An antibody Fv against a Paenibacillus acyl carrier protein

The starting design is an antibody Fv that sits across a helix and the adjoining loop of its target, an acyl carrier protein from Paenibacillus. All structures here are computed, and every statement about binding comes from a prediction for the interface, with nothing measured.

Target sequence: MTRSEIEAKLKQIIIDTLKDEIALEHLNLEDKFEELGINSVIFIKTVVMIELDFNIEFDDSDLNVANFTDLKSLTDHVERKVNSAL

Starting design: VH: EVQLVESGGGVVQPGGSLRLSCAVSGFTVSDHNMHWVRQAPGKGLDWVSLITRLLDLGYYADSVKGRFTISRDSSKNSLYLQMNSLRTEDTALYYCAKDGRFGSGSGIRALAIWGQGTMVTVSS VL: DIQMTQSPSSLSASVGDRVTITCRASQSIYLNLNWYQQKPGKAPKLLIYVASRLQSGVPSRFSGSGSGTDFTLTISSLQPEDFATYYCQQDDDYELTFGPGTKVDIK

Predicted starting complex, target first:
């Protein structure tokens, strides 16, 4: 899976999970999750869908939204997990 | 010793209900994704449902959506499948299963641990 | 959902034969394919995960290969205890899908 495919799929997961809660048209790689209104509950819902759609598992230490400032940092993490499963 | 023991199967008429249980020992049921898989007599394997380790979210095969509910009770270390509005095509041996953790950060949904199953027969 | 097919549906072989079973997905599932053995009256047993990785305790005569849409399970030297039905299963999607199975009979 290429980084471009991971990024696109991850964007769609976030849009689908949060479509009624935030402005989806403004979701950029550098947008900070705190400024988008993504709290701990919303983040864990996103992680559930990431785990299911990418067939990966977050470690317990990675379940904290504070560890991920923006979509770019989350994409970096997902790419590492997908590649280490190989 | 890791063990999954299913129970609650039986004979029921179409439209009836059953609740299946899966008693878990050797690991904590809430730490893992857990699944139900069924097998009609003489047929192949048919995935039914999963419950996620995070947030206890249930996901279902289209053929059972709206009729079946997966749940678990951490205090009893048990998994459940509530089956309502049963149909003759639901007749099968029902297994509970744990997906495996294969290396750090992997959520591979290979079903590493299975029970022996409990038989559900739906007939008039 | 992702449809899985297997070939052949059944086969007969002699002890010592090399047996190959194929599995095909309706779309690319990358390496997200697992193989199971099921003997009559028993629960399925995981053999292979991530297309080619051997589960602990599984004899080395079992191997898996493939990626994308086409996958193969190989038994290098068939043994009497290998009489069983073999299933592939994809885990690329949360809705898991099994192949229809391949029955292996020992001559």
């Amino acid at each position: 899976m290429t980084r471009s495919e991971i990024e696109a799929k991850l964007k769609q997961i976030i849009i689908d999970t949060l479509k009624d809660e935030i402005a989806l048209e403004h979701l950029n790689l550098e947008d900070k999750f705190e400024e988008l209104g993504i709290n701990s509950v919303i983040f864990i819902k996103t992680v559930v869908m990431i785990e299911l759609d990418f067939n990966i598992e977050f470690d317990d230490s990675d379940l904290n939204v504070a560890n991920f400032t923006d979509l770019k940092s989350l994409t970096d993490h997902v790419e590492r997990k997908v590649n280490s499963a190989l | 010793e890791v063990q999954l023991v299913e129970s609650g199967g039986g004979v029921v008429q179409p439209g009836g209900s059953l609740r299946l249980s899966c008693a878990v020992s050797g690991f904590t049921v809430s730490d893992h994704n857990m699944h139900w898989v069924r097998q009609a007599p003489g047929k192949g394997l048919d995935w039914v449902s999963l419950i996620t380790r995070l947030l206890d979210l249930g996901y279902y095969a289209d053929s059972v959506k709206g009729r079946f509910t997966i749940s678990r009770d951490s205090s009893k270390n048990s998994l459940y499948l509530q089956m309502n509005s049963l149909r003759t095509e639901d007749t099968a041996l029902y297994y509970c299963a744990k997906d495996g953790r294969f290396g750090s950060g992997s959520g591979i949904r290979a079903l590493a641990i299975w029970g022996q199953g409990t038989m559900v027969t739906v007939s008039s | 959902d992702i449809q899985m097919t297997q070939s052949p549906s059944s086969l007969s072989a002699s002890v010592g034969d090399r047996v190959t079973i194929t599995c095909r997905a309706s779309q690319s599932i990358y390496l997200n394919l697992n193989w199971y053995q099921q003997k009559p009256g028993k629960a399925p047993k995981l053999l292979i995960y991530v297309a080619s990785r051997l589960q602990s305790g599984v004899p080395s005569r079992f191997s898996g290969s493939g990626s994308g849409t086409d996958f193969t399970l190989t038994i290098s030297s068939l043994q009497p205890e290998d009489f069983a039905t073999y299933y592939c299963q994809q885990d690329d999607d949360y809705e898991l899908t099994f192949g229809p199975g391949t029955k292996v009979d020992i001559k």

Numbering runs sequentially along each chain, without an antibody numbering scheme. Binder residues are called heavy or light.

CDR-H2 covers the target helix, with heavy T52, L55, L57 and Y59 sharing a largely hydrophobic surface of target I44, K45, V48, M49 and L52. Heavy L54 reaches target L63, and heavy R53 forms salt bridges with target E51 and E57. CDR-H3 meets the loop around target N55 and E57. Light N32 and D91 hydrogen-bond to target N55, light Y94 rests against target L52, and light Y30 and R53 reach the target's two ends.

Trial 1. Heavy L54F + heavy Y59M is predicted to diminish binding sharply. Heavy L54 lay against target L63, and heavy Y59 against target M49 and L52. The variant cannot be placed reliably, so its contacts are unknown. A bulkier ring at 54 or the loss of one at 59 could spoil the fit, and the starting design remains the working design.

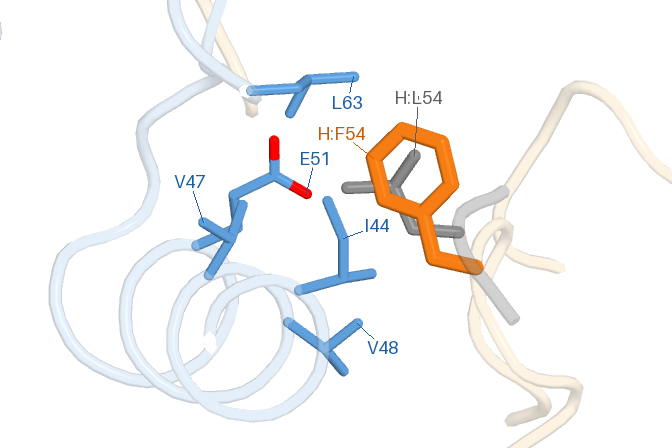
Heavy L54F near target I44, V47, V48, E51 and L63, with the old side chain gray, the new one orange and target residues blue. Here and below, any dashes link polar atoms that lie close in one sampled model; the text counts only contacts that most of the models share.

Trial 2. Light V50R leaves predicted binding about the same. The valine in CDR-L2 has no consistent target contact, and the longer arginine only grazes target N55, V82, A85 and L86. Its extra reach apparently finds no firm partner, and the substitution is set aside.

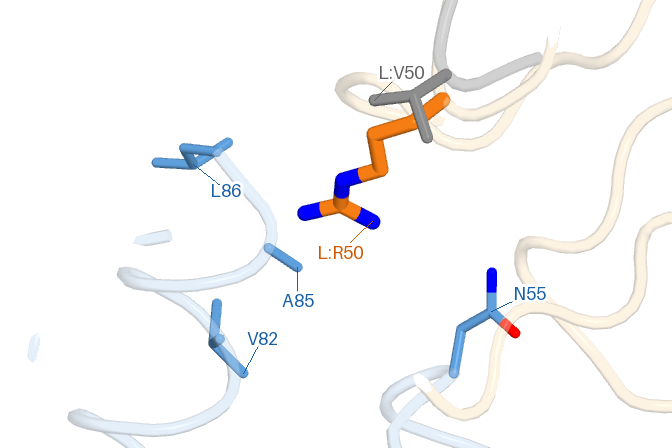
Light V50R with target N55, V82, A85 and L86.

Trial 3. Light V50R + light D91S + light D92Y is predicted to boost binding, and becomes the working design. Light S91 loses the aspartate's hydrogen bonds to target N55, while the backbones of heavy I108 and R109 now bond to that residue. Light Y92 brushes target K9 and D53, light R50 skims target L86, and light D93 no longer sits close to the like charge of target D53. Removing two carboxylates from CDR-L3 may ease repulsion from this acidic surface. V50R did little alone, but the individual contributions are unresolved.

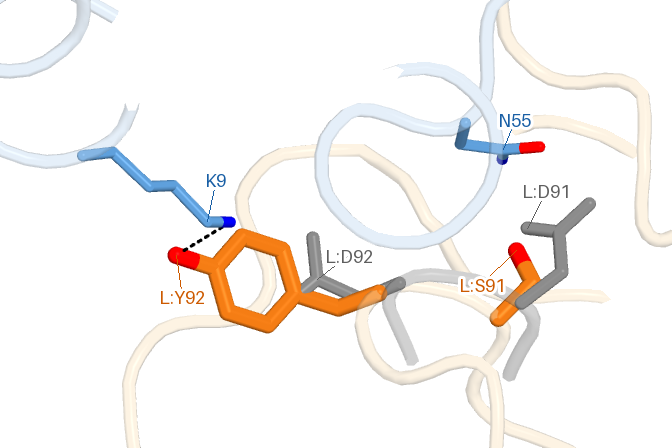
Light D92Y and D91S with target K9 and N55.

Trial 4. With heavy T52I + heavy G107S, a large drop in binding is predicted. Heavy I52 keeps the threonine's contact with target L52 but loses target V48. In CDR-H3, heavy S107 loses the backbone hydrogen bond that glycine made with target N55, and nearby heavy L55 also leaves target I44. Either the larger isoleucine or the loss of glycine's flexibility could be responsible. Neither is kept.

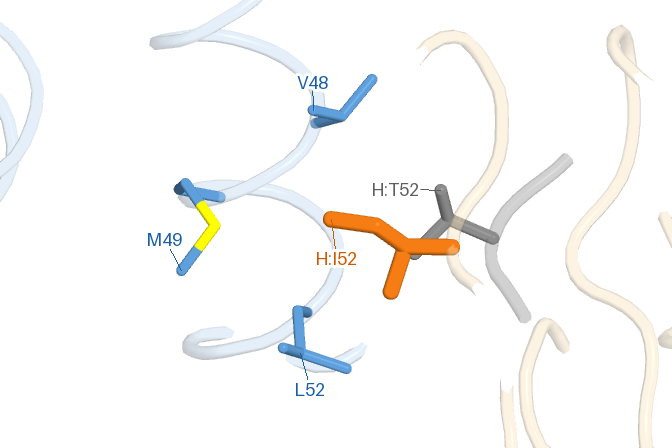
Heavy T52I with target V48, M49 and L52.

Trial 5. Heavy R109S is predicted to diminish binding and is dropped. The arginine in CDR-H3 lies against target L52 and N55 and hydrogen-bonds to the backbone of target E51 and L52. Serine makes only glancing contact with target N55, and light D93 again approaches target D53. The short side chain probably leaves this space underfilled.

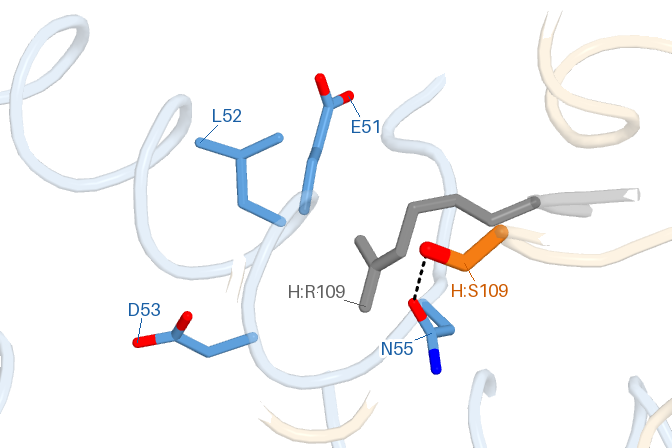
Heavy R109S with target E51, L52, D53 and N55.

Trial 6. Predicted binding falls with light R50E, so the arginine stays. Both side chains are marginal to the interface, arginine near target L86 and glutamate near target A85. These contacts explain little, though added negative charge may be unwelcome beside an acidic target.

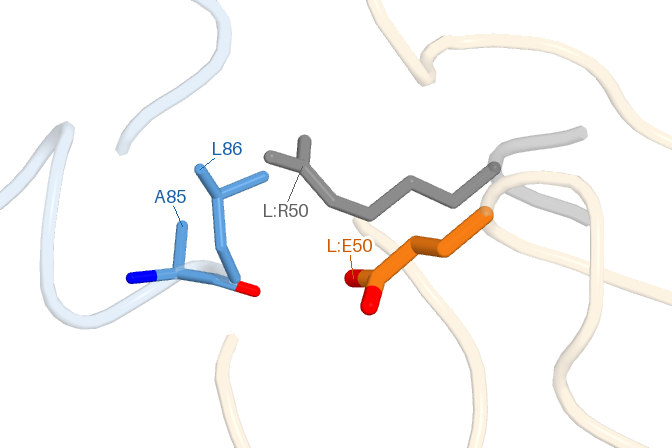
Light R50E with target A85 and L86.

Trial 7. Heavy T52V is predicted to diminish binding greatly and is not kept. Valine retains target V48 but loses target L52, and the binder shifts. Heavy R53 loses its hydrogen bond to the backbone of target F58, heavy L54 leaves target L63, and heavy L55 leaves target I44. Valine is nearly threonine's size, so the missing hydroxyl may help hold CDR-H2 in shape. That inference also fits the isoleucine in trial 4.

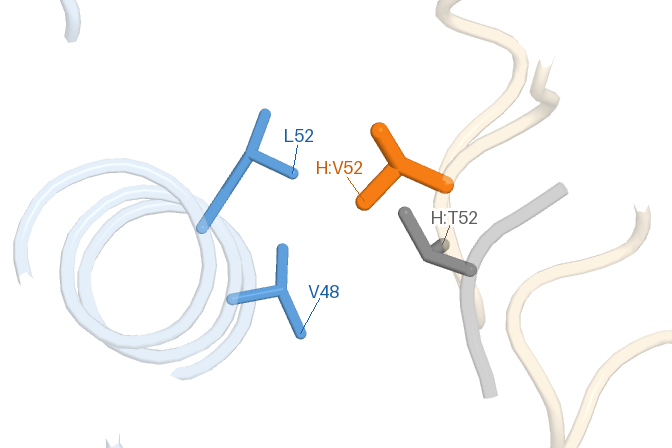
Heavy T52V with target V48 and L52.

Trial 8. For heavy R109W, the prediction is much weaker binding. The arginine fitted against target E51, L52 and N55, whereas the tryptophan variant has no dependable placement. A broad, rigid ring may not fit where a flexible chain does. The working design is unchanged.

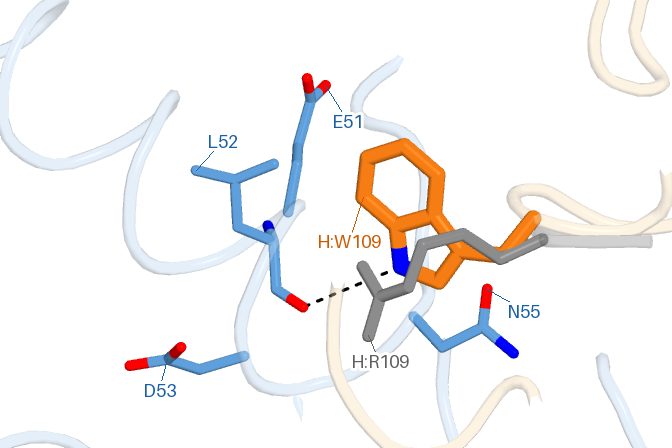
Heavy R109W with target E51, L52, D53 and N55.

Trial 9. Heavy R53H + light R53N is predicted to diminish binding. Heavy H53 still touches and hydrogen-bonds to target E51, but both salt bridges and the bond to the target F58 backbone are gone. Light N53 no longer reaches target L86. Shorter, largely uncharged side chains plausibly serve both sites less well, though the cost cannot be divided between them. Both arginines stay.

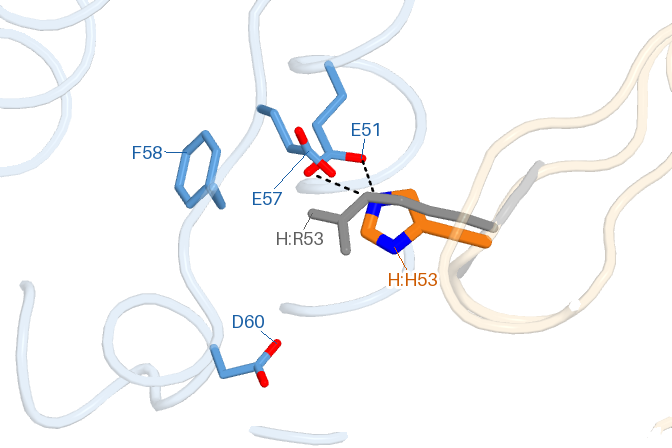
Heavy R53H with target E51, E57, F58 and D60.

Trial 10. Heavy L55D brings a steep fall in predicted binding and is discarded. Leucine covers target I44, K45 and V48, while aspartate scarcely reaches V48 and forms no salt bridge with K45. This part of the helix appears to need nonpolar coverage, which a short, charged side chain cannot supply.

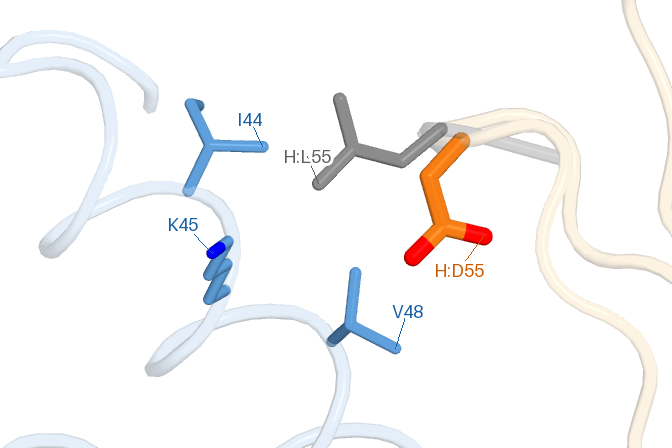
Heavy L55D with target I44, K45 and V48.

Trial 11. Heavy S106Y + heavy I108R is predicted to diminish binding. Heavy 106 makes only faint contacts as either residue. Heavy I108 rested on target E57 and bonded through its backbone to target N55, whereas the arginine merely brushes N55 and does not pair with E57. Light Y30 also loses target M1 and E5. Two larger side chains may unsettle CDR-H3, and neither is carried forward.

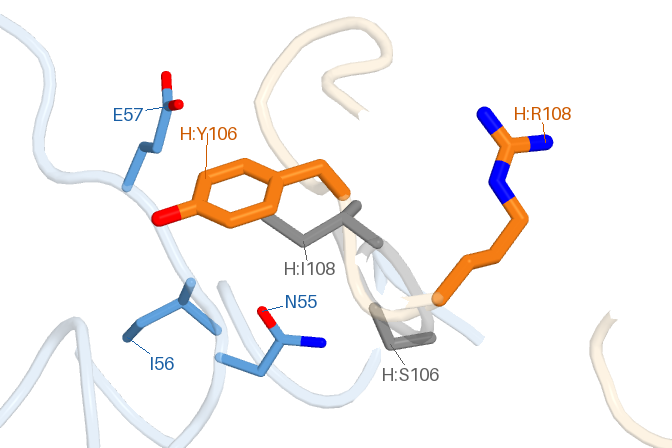
Heavy S106Y and I108R with target N55, I56 and E57, the old binder overlaid on the new pose.

Trial 12. Heavy R109M is predicted to boost binding and joins the working design. Methionine keeps the packing against target L52 and N55 while giving up the arginine's hydrogen bonds. Heavy I108 and light N32 also lose bonds to target N55, but light Y92 gains packing and a backbone hydrogen bond with target K9. Taken with serine and tryptophan, this suggests that position 109 needs a long, flexible side chain and can do without the charge.

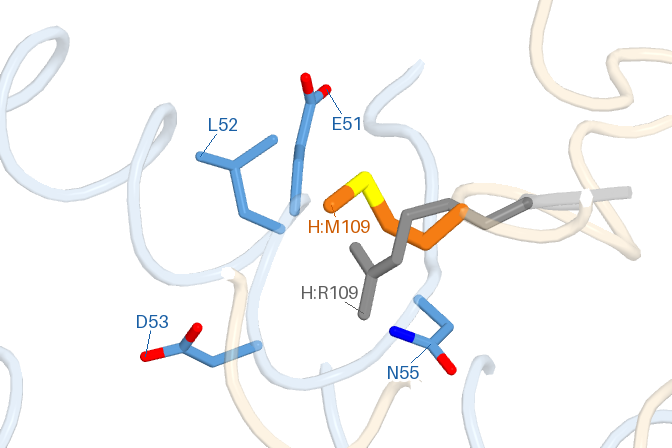
Heavy R109M with target E51, L52, D53 and N55.

Trial 13. Binding is predicted to diminish severely with heavy L54M + heavy Y59H + heavy S104Y, and none is kept. Before the change, heavy L54 met target L63, heavy Y59 covered target M49 and L52, and heavy S104 grazed target K81. No trustworthy arrangement emerges afterward. As in trial 1, heavy 54 and 59 change together, which points to this pair without isolating either.

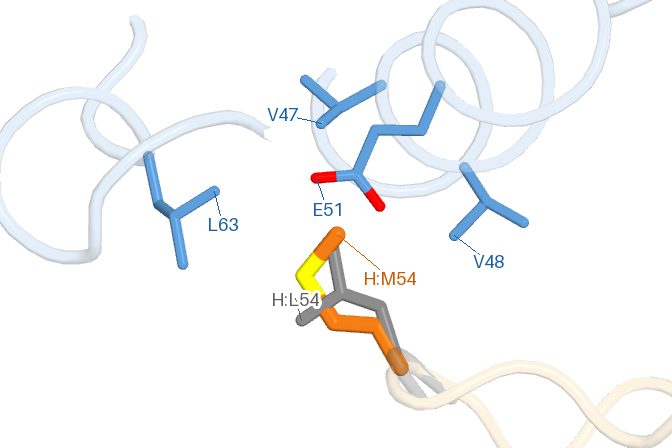
Heavy L54M with target V47, V48, E51 and L63.

Trial 14. Light Y94A is predicted to diminish binding, so the tyrosine remains. In CDR-L3 it lies against target M49 and L52 and makes a backbone hydrogen bond to target D53. Alanine keeps only the L52 contact. The ring's coverage of the helix seems to outweigh any relief from light D93 moving away from target D53.

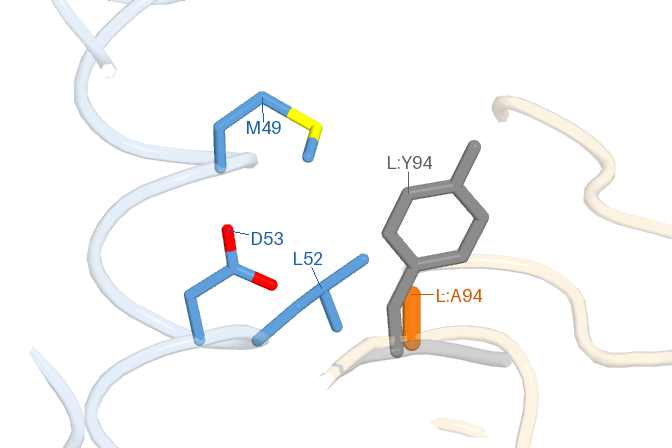
Light Y94A with target M49, L52 and D53.

Trial 15. A boost in binding is predicted for heavy S104H + light Y92D, which becomes the working design. Light D92, the starting residue restored, keeps the backbone hydrogen bond to target K9 and replaces ring packing with a salt bridge. Heavy H104 has no lasting target contact, and heavy R53 loses its salt bridge to target E57. The new charge pair, absent in the starting design, is a plausible source of the gain, although neither substitution is tested alone.

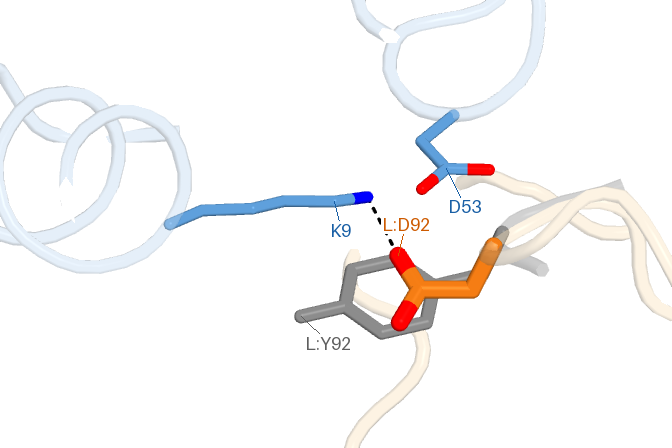
Light Y92D with target K9 and D53.

Trial 16. Light R50W is predicted to diminish binding and is not adopted. The arginine only skims target V82, while tryptophan settles against target N55 and A85. Heavy R53 and R101 gain salt bridges to target E57, and heavy I108 loses its contact there. The ring may crowd CDR-H3, but the contacts do not clearly account for the decline.

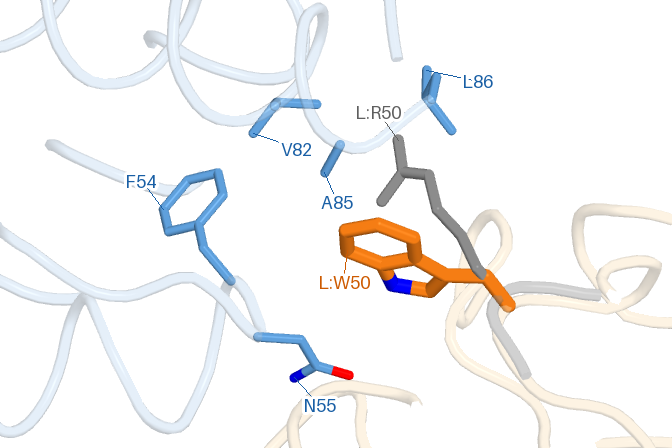
Light R50W with target F54, N55, V82, A85 and L86.

Trial 17. Light N32G makes little difference to predicted binding, and the working design stands. The asparagine in CDR-L1 now only brushes target K9, D53 and N55, and glycine keeps a faint contact with N55. Light R50 gains a hydrogen bond to target N55 as heavy M109 loses its packing there, changes that may offset each other.

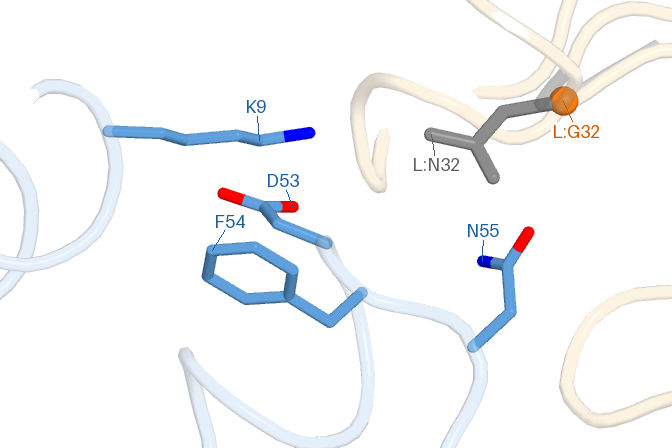
Light N32G with target K9, D53, F54 and N55.

The best design overall is the one from trial 15. Relative to the start it carries heavy S104H + heavy R109M + light V50R + light D91S. It is predicted to bind far better, and its interface is modelled with confidence.

Final design: VH: EVQLVESGGGVVQPGGSLRLSCAVSGFTVSDHNMHWVRQAPGKGLDWVSLITRLLDLGYYADSVKGRFTISRDSSKNSLYLQMNSLRTEDTALYYCAKDGRFGHGSGIMALAIWGQGTMVTVSS VL: DIQMTQSPSSLSASVGDRVTITCRASQSIYLNLNWYQQKPGKAPKLLIYRASRLQSGVPSRFSGSGSGTDFTLTISSLQPEDFATYYCQQSDDYELTFGPGTKVDIK

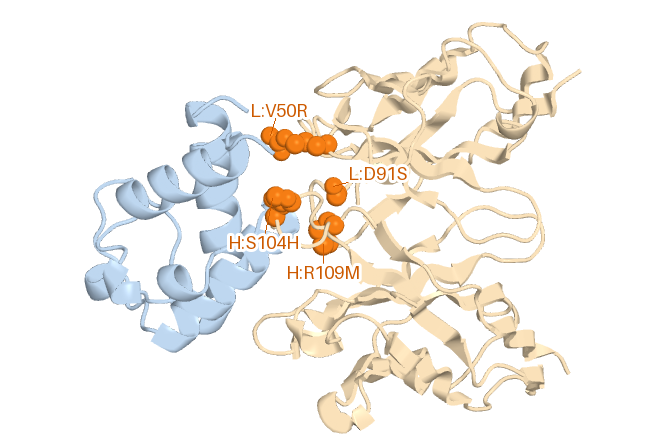
The whole final complex, with the target pale blue, the binder pale orange and side chains that differ from the start as orange spheres.

The predictions favor a binder that covers the target helix from I44 to L52 with nonpolar surface. That means leucine at heavy 55, tyrosine at light 94 and a long, flexible methionine at heavy 109. Heavy 52 is best left as threonine, since even valine is costly. Heavy L54 and Y59 are worth keeping, though they were only changed together.

Around that core, the favored design pairs heavy R53 with target E51 and light D92 with target K9. Light S91 hydrogen-bonds to target N55, and heavy I108 lies along target N55 to E57. The evidence for these positions comes from combined substitutions. The predictions argue against aspartate on the hydrophobic patch, a very short or bulky residue at heavy 109, and glutamate or tryptophan at light 50.